# Mutational analysis of a minibinder against UPF0102 protein FJW68_04660

The starting design was an 81-residue minibinder that lay against its target, UPF0102 protein FJW68_04660 from an Actinomycetota bacterium, through helices 2 and 3 and the loop between them. All structures and binding changes described here were computed, and none was measured.

Target sequence: MIPKKILGKYGEKHACKFLLGNGYKIIENNYRCRYGEIDIIAFKDNIFYFIEVKTRQSKEFGEPEESIDLPKLKKICLAAQHYISCKNLLECDYRFDAISVIVCNNKPAFKHINNIIQ

Starting binder sequence: MEFENLSDEELFLIIEALKKMLKEEKKKKKGKGKKELEEFIEFLEFAEELYKKGNSPSARKNFRKFAKLAMKLISKFLEKQ

Structure prediction before any mutation:
Amino acid sequence: MIPKKILGKYGEKHACKFLLGNGYKIIENNYRCRYGEIDIIAFKDNIFYFIEVKTRQSKEFGEPEESIDLPKLKKICLAAQHYISCKNLLECDYRFDAISVIVCNNKPAFKHINNIIQ
Amino acid sequence: MEFENLSDEELFLIIEALKKMLKEEKKKKKGKGKKELEEFIEFLEFAEELYKKGNSPSARKNFRKFAKLAMKLISKFLEKQ
Repeated sequence: MIPKKILGKYGEKHACKFLLGNGYKIIENNYRCRYGEIDIIAFKDNIFYFIEVKTRQSKEFGEPEESIDLPKLKKICLAAQHYISCKNLLECDYRFDAISVIVCNNKPAFKHINNIIQ
Repeated sequence: MEFENLSDEELFLIIEALKKMLKEEKKKKKGKGKKELEEFIEFLEFAEELYKKGNSPSARKNFRKFAKLAMKLISKFLEKQ
């Protein structure tokens, strides 16, 4: 059994590699403020991406639902707001995405979920 | 309740009203309940900042996105009271 903290670090590392391989620039990891945190802040094509990484180890493939619940979404958005204000980015385009990392037999599989805030 | 048909000005007025209401409710709360209300107030203040300071199409789109999300989150919170 892999401890959750180690599994989470593994997932975040591989999510960063996944993003880099798809043309994203990684701006920050694990941005925190008083009200929340963002796992990855990335940049591509003049858009800032605020990315939540969800990592799990599965003996079975897939889960029916990989959406982020509203309390977690609120905390992600509060941290993004803090970042945007601190960096003076009010006029920029930004998106909120999730990356699901499923570790099966020590190999990661990725699902990139676009636009988790409508 | 649907928010898609509201103008930016109508949304802003609602945001201001919600902020005032939540600030009054915050005066009655301590601890975890107070922090939760502070989070909603921060959310609304950011939406106000986008409306007041943003001048681009992107800033207006962002204002509507955060304002609608804030109202959805606050509405769900109030249903649980």

On binder helix 2, F43 rested on target K74, C77, L78 and Q81, and F46 on target Q81, I84 and L90. Binder E39 formed a salt bridge with target K74, while binder E49, L50 and K53 gathered around target L90. In the connecting loop, binder N55 and S56 hydrogen-bonded to target E91. Helix 3 of the binder set F66 against target C77, Q81, Y94 and F96, and reached target L70 at its far end.

## 1. P57K

Predicted affinity for the P57K variant stayed about the same. Near the start of binder helix 3, neither proline nor lysine made steady contact with the target, which probably explains why such different side chains were tolerated. The starting design remained the running best.

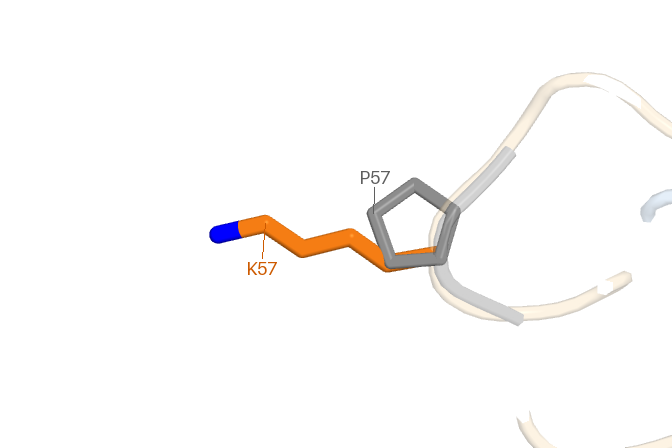
P57K is shown with the old side chain in gray and the new in orange; target residues, blue in the close-ups, are too distant to appear here. Here and below, any dashes link polar atoms that lie close in one sampled model; only those that persist from model to model count as bonds in the text.

## 2. F40L+L50F

In predicted binding, F40L+L50F made the binder inferior to the running best. Both positions lie on helix 2. The smaller L40 only grazed target K74, which F40 had packed against. F50 kept the leucine's contact with target L90 and added I84 and Y94, but binder F46 lost L90. The new ring may have displaced its neighbor, although either mutation could have caused the decline. The pair was dropped.

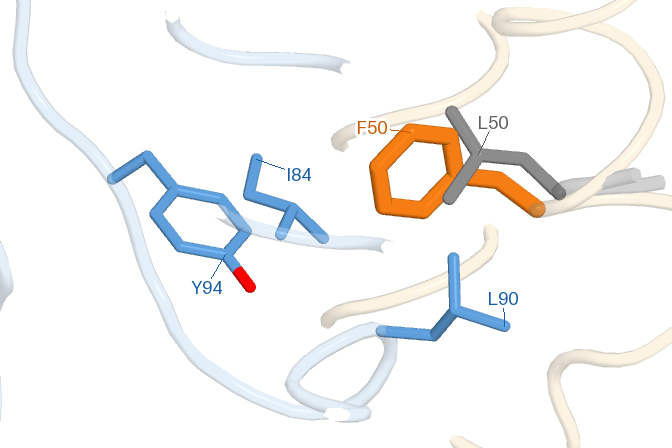
L50F is shown with target I84, L90 and Y94.

## 3. P57K+K65D

With P57K+K65D applied, modelled binding persisted essentially unchanged. Binder K57 again stayed clear of the target. On helix 3, K65 had leaned on target I117, which the shorter aspartate hardly reached, and binder K61 came near the like-charged target R95. The K65 contact therefore seemed dispensable. Neither mutation was kept.

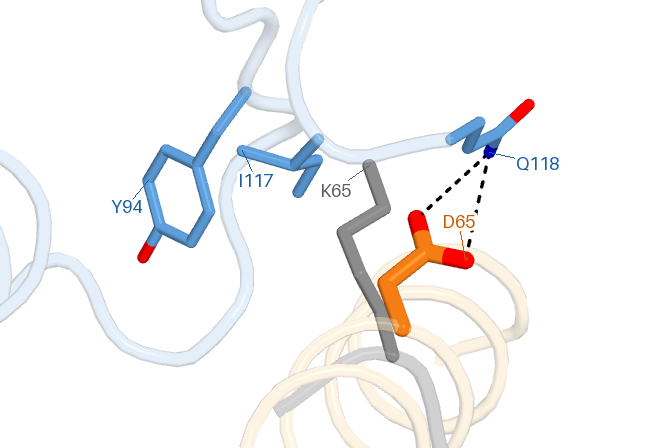
K65D is shown with target Y94, I117 and Q118.

## 4. F43H+K76H

Predicted affinity for the F43H+K76H variant went down. Binder H43 still packed against target K74, C77 and L78, but met Q81 through a hydrogen bond instead of packing. On helix 3, H76 touched target L70 as the lysine had. A polar ring may suit the greasy C77 and L78 surface less well than phenylalanine, though the mutations were not tested separately. Both were discarded.

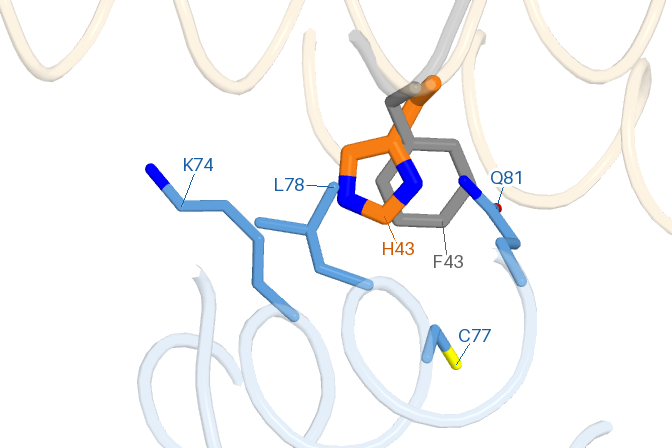
F43H is shown with target K74, C77, L78 and Q81.

## 5. S56P

As a predicted binder, S56P ranked below the running best and was not retained. The loop serine had hydrogen-bonded to target E91 through both backbone and side chain, whereas proline merely packed against it. Binder N55 also lost its bond to E91, and S58 switched from target D93 to the E91 backbone. Proline has neither a hydroxyl nor a backbone NH, which plausibly explains the disruption.

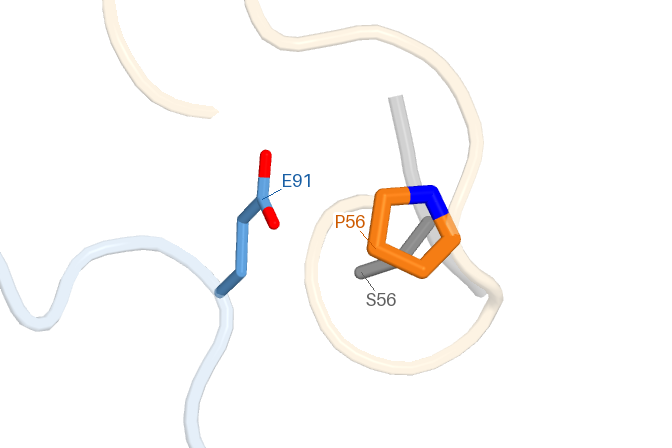
S56P is shown with target E91.

## 6. F46T

When F46T was applied, binding was expected to weaken sharply, and the mutation was rejected. Binder F46 had covered target Q81, I84 and L90 from helix 2. The threonine variant could not be placed reliably on the target, so its contacts are unknown. A small polar side chain probably could not replace the ring's broad nonpolar surface.

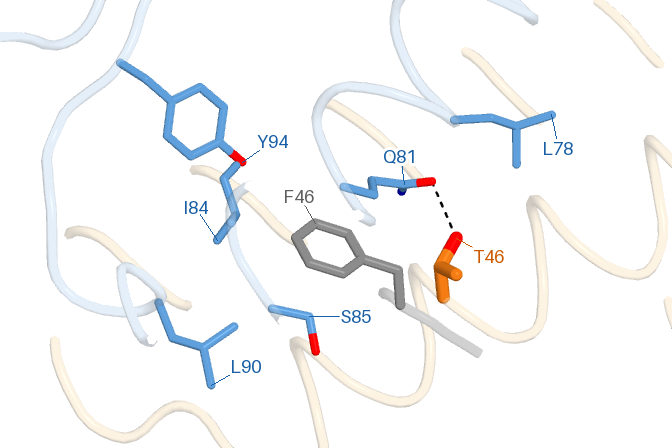
F46T is shown with nearby target residues, including Q81, I84 and L90.

## 7. S58A+L73M

Predicted affinity for the S58A+L73M variant went up, and it became the running best. Early in helix 3, A58 packed against target D93 in place of the serine's hydrogen bond. Binder K61 gained a salt bridge with D93, and binder S56 added packing and a bond to the backbone of target E91. Farther along, binder M73 kept the leucine's contact with target K74 but not L70.

Removing the hydroxyl may have freed the aspartate for a charged partner, and alanine is a good helix former. However, the gain could not be assigned to either mutation alone.

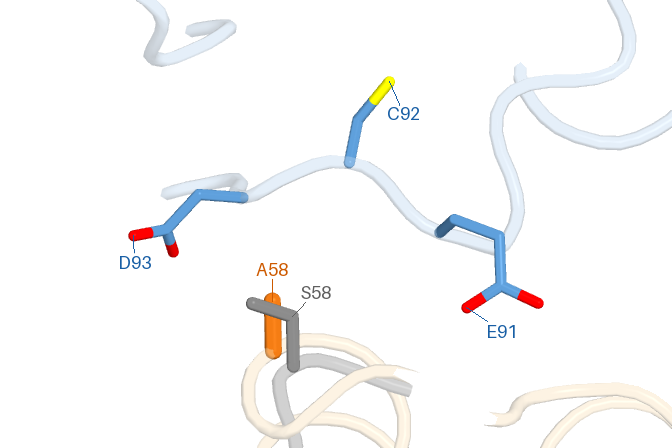
S58A is shown with target E91, C92 and D93.

## 8. A47M

In predicted binding, A47M made the binder superior to the running best. Neither alanine nor methionine at this helix 2 position touched the target steadily, although binder E39 gained a salt bridge with target K75. The effect was presumably indirect, perhaps through fuller packing within the binder. A47M was carried forward with S58A+L73M.

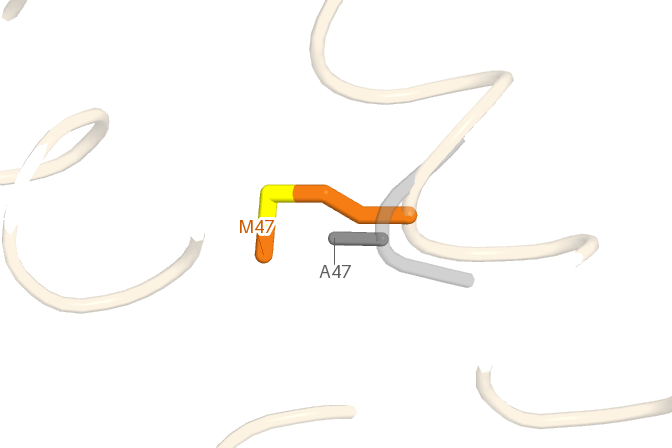
A47M is shown with no target residue near enough to be drawn.

## 9. A59V

With A59V applied, modelled binding weakened greatly. On helix 3, binder A59 had only brushed target L90 and E91. Valine packed against E91, but binder N55 lost its backbone bond to that residue, and binder E39 and E42 lost packing on target Y35 and L78, respectively. The larger side chain may have acted as a wedge in a tight space. Alanine was retained.

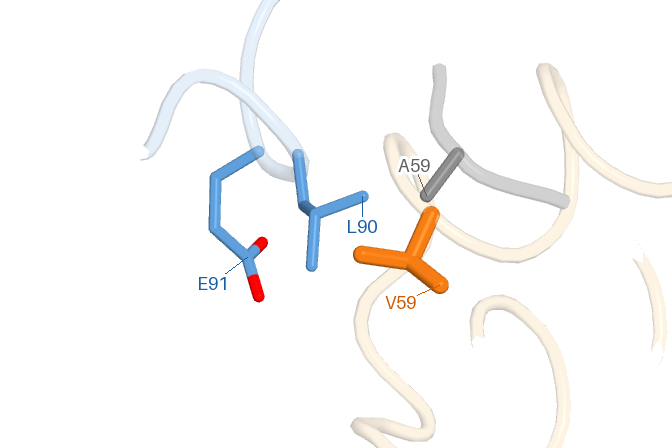
A59V is shown with target L90 and E91.

## 10. S56G

Predicted affinity for the S56G variant fell steeply, so the serine stayed. Glycine preserved the binder loop's backbone bond to target E91 but lost the serine's other hydrogen bonds and packing there. Binder A58 also left target D93. Together with S56P, this suggested that the hydroxyl helped to fasten the loop, and glycine's flexibility may have added to the cost.

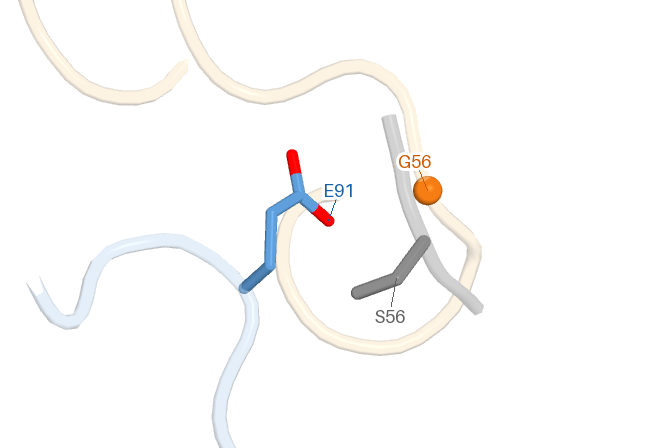
S56G is shown with target E91.

## 11. F46I

F46I left the binder far below the running best in predicted binding and was dropped. Isoleucine kept the phenylalanine's contact with target Q81 but lost I84 and L90. A new salt bridge between binder E36 and target K74 evidently did not compensate. Hydrophobicity alone seemed insufficient: isoleucine, like threonine, is branched near the backbone and lacks the ring's reach.

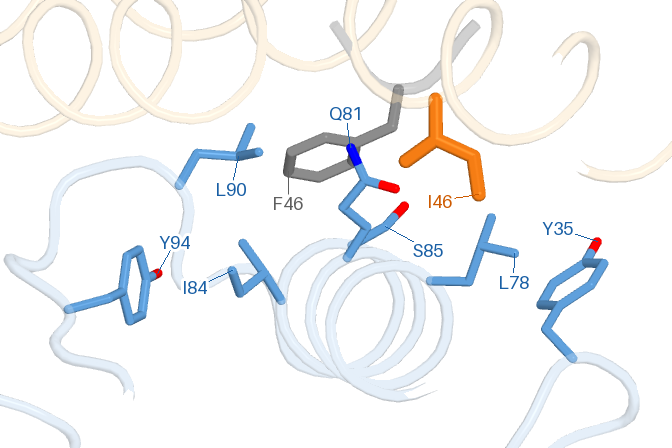
F46I is shown with nearby target residues, including Q81, I84 and L90.

## 12. L50F+N62L

When L50F+N62L was applied, binding was expected to weaken substantially. Binder F50 spread beyond target L90 onto Q81, I84 and S85, while L62 on helix 3 packed against target Y94 as the asparagine had. Binder F46 lost target I84, and binder E39 lost target Y35 and L78. As in variant 2, F50 may have competed with F46 for space, but its effect was not isolated. Both mutations were rejected.

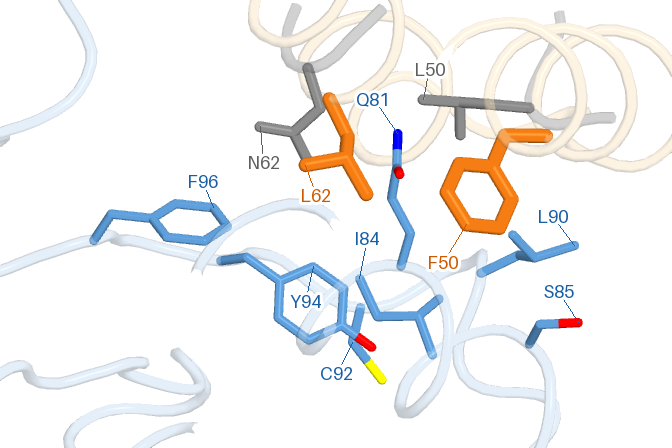
L50F+N62L is shown with nearby target residues, including Q81, I84, S85, L90 and Y94.

## 13. L69I

Predicted affinity for the L69I variant declined, and leucine was kept. On binder helix 3, isoleucine preserved the contact with target I117 and added target L73, so the contacts did not explain the result. Isoleucine's branching near the backbone may have been less comfortable in the helix.

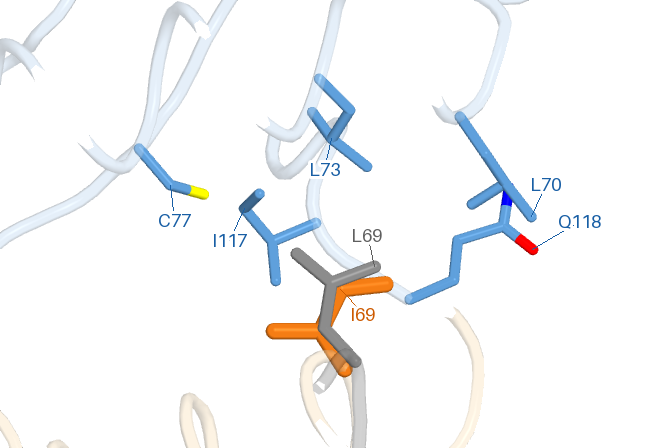
L69I is shown with nearby target residues, including L73 and I117.

## 14. S56G+L69I

In predicted binding, S56G+L69I was far inferior to the running best and was discarded. Binder G56 again held target E91 only through its backbone, and binder A58 shifted from target D93 to E91. Binder I69 touched target L73 but lost I117. Each mutation had been unfavorable alone, and S56G was probably the larger contributor.

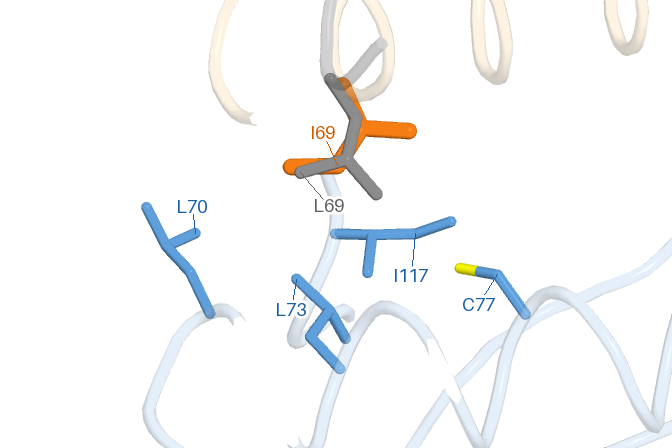
L69I is shown with target L70, L73, C77 and I117.

## 15. F66M+I74L

With F66M+I74L applied, modelled binding became much weaker. On helix 3, binder F66 had spanned target C77, Q81, Y94 and F96, of which methionine retained only F96. Binder position 74 had no steady target contact with either side chain. Loss of the ring bridging the target's helix and strand was the likelier cause, although I74L could have affected the binder's own packing. Neither was kept.

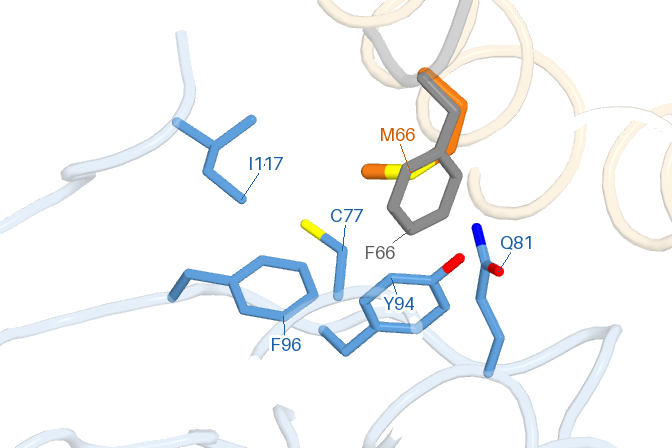
F66M is shown with nearby target residues, including C77, Q81, Y94 and F96.

## 16. N5D+N62L

Predicted affinity for the N5D+N62L variant dropped sharply, and the pair was rejected. Binder position 5, in a loop, stayed off the target, and L62 kept the asparagine's packing on target Y94. Farther away, binder E39 and F40 lost packing on target K74, and E39 lost its salt bridge with target K75. Its presence in variant 12 as well made N62L the main suspect, but the local contacts offered no explanation.

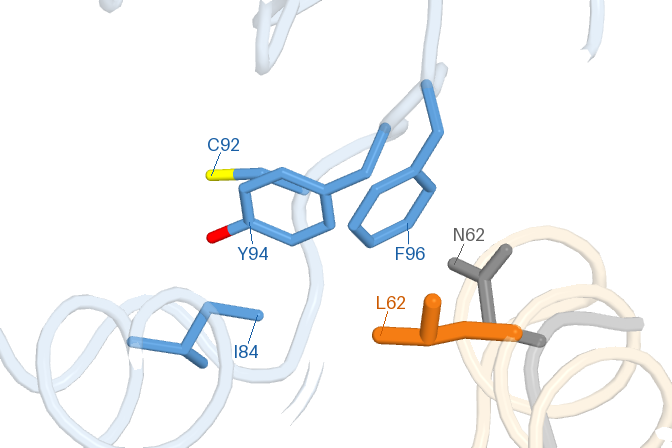
N62L is shown with target I84, C92, Y94 and F96.

## 17. A59Q

As a predicted binder, A59Q ranked far below the running best and was dropped. Alanine had sat just beside target L90 and E91, whereas the glutamine variant gave no dependable bound structure. Since nonpolar valine had also fared badly here, lack of room was a more plausible explanation than polarity.

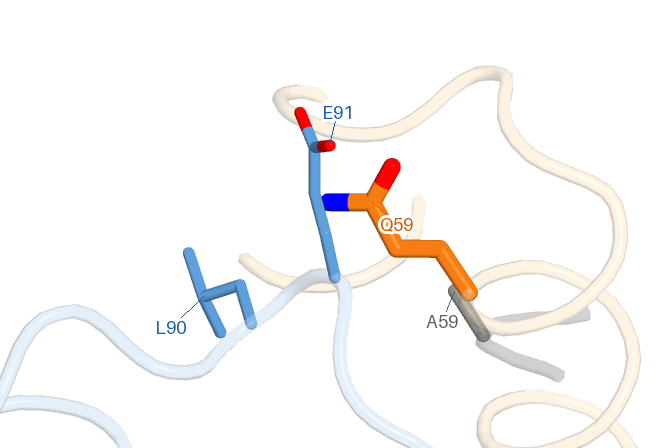
A59Q is shown with target L90 and E91.

## 18. F46I+S56G

When F46I+S56G was applied, binding was expected to weaken greatly, as with each mutation alone. Binder I46 touched target Y35 and Q81 but lost I84 and L90, and G56 retained only its backbone bond to target E91. Binder K53 and A58 also lost target L90 and D93, respectively. The pair apparently loosened both the hydrophobic patch and the adjoining loop, and was not kept.

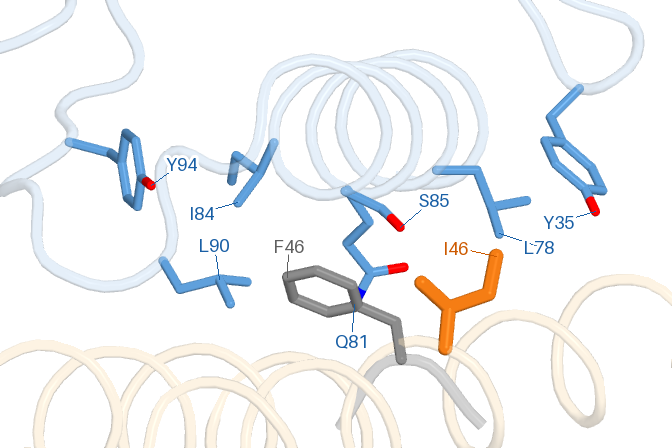
F46I is shown with nearby target residues, including Y35, Q81, I84 and L90.

## Final design and interface requirements

The best design overall was variant 8, carrying A47M+S58A+L73M. Its predicted binding was far better than that of the starting design, and its interface was modelled with confidence.

Final binder sequence: MEFENLSDEELFLIIEALKKMLKEEKKKKKGKGKKELEEFIEFLEFMEELYKKGNSPAARKNFRKFAKLAMKMISKFLEKQ

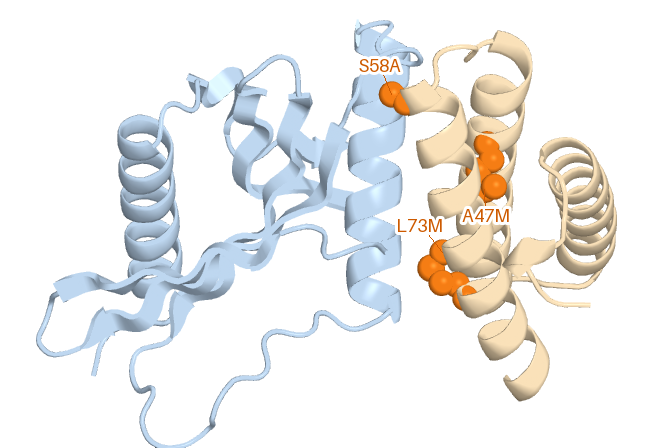
The final complex is shown with the target in pale blue, the binder in pale orange and the side chains that differ from the start as orange spheres.

The predictions favored aromatic coverage of the target's largely nonpolar face. The clearest case was binder F46 over target Q81, I84 and L90. Paired mutations also pointed to F43 against target C77, L78 and Q81, and F66 against target C77, Q81, Y94 and F96. Beside target E91, the preferred arrangement was a hydrogen-bonding serine at binder position 56 and a small alanine at 59.

Complementary charges bordered this patch, with binder E39 facing target K74 and K75, and binder K61 facing target D93. Methionine at binder position 47 and the A58 and M73 pair were favored, while positions 57 and 65 tolerated the changes tried.

The predictions argued against smaller, branched residues at binder position 46, glycine or proline at 56, added bulk at 59 and isoleucine at 69. Phenylalanine at 50 and leucine at 62 appeared unfavorable too, though neither was tested alone. Extra contacts at a mutated position often accompanied weaker predicted binding, so preserving the aromatic packing and the loop's hold on target E91 appeared to matter more than adding contacts.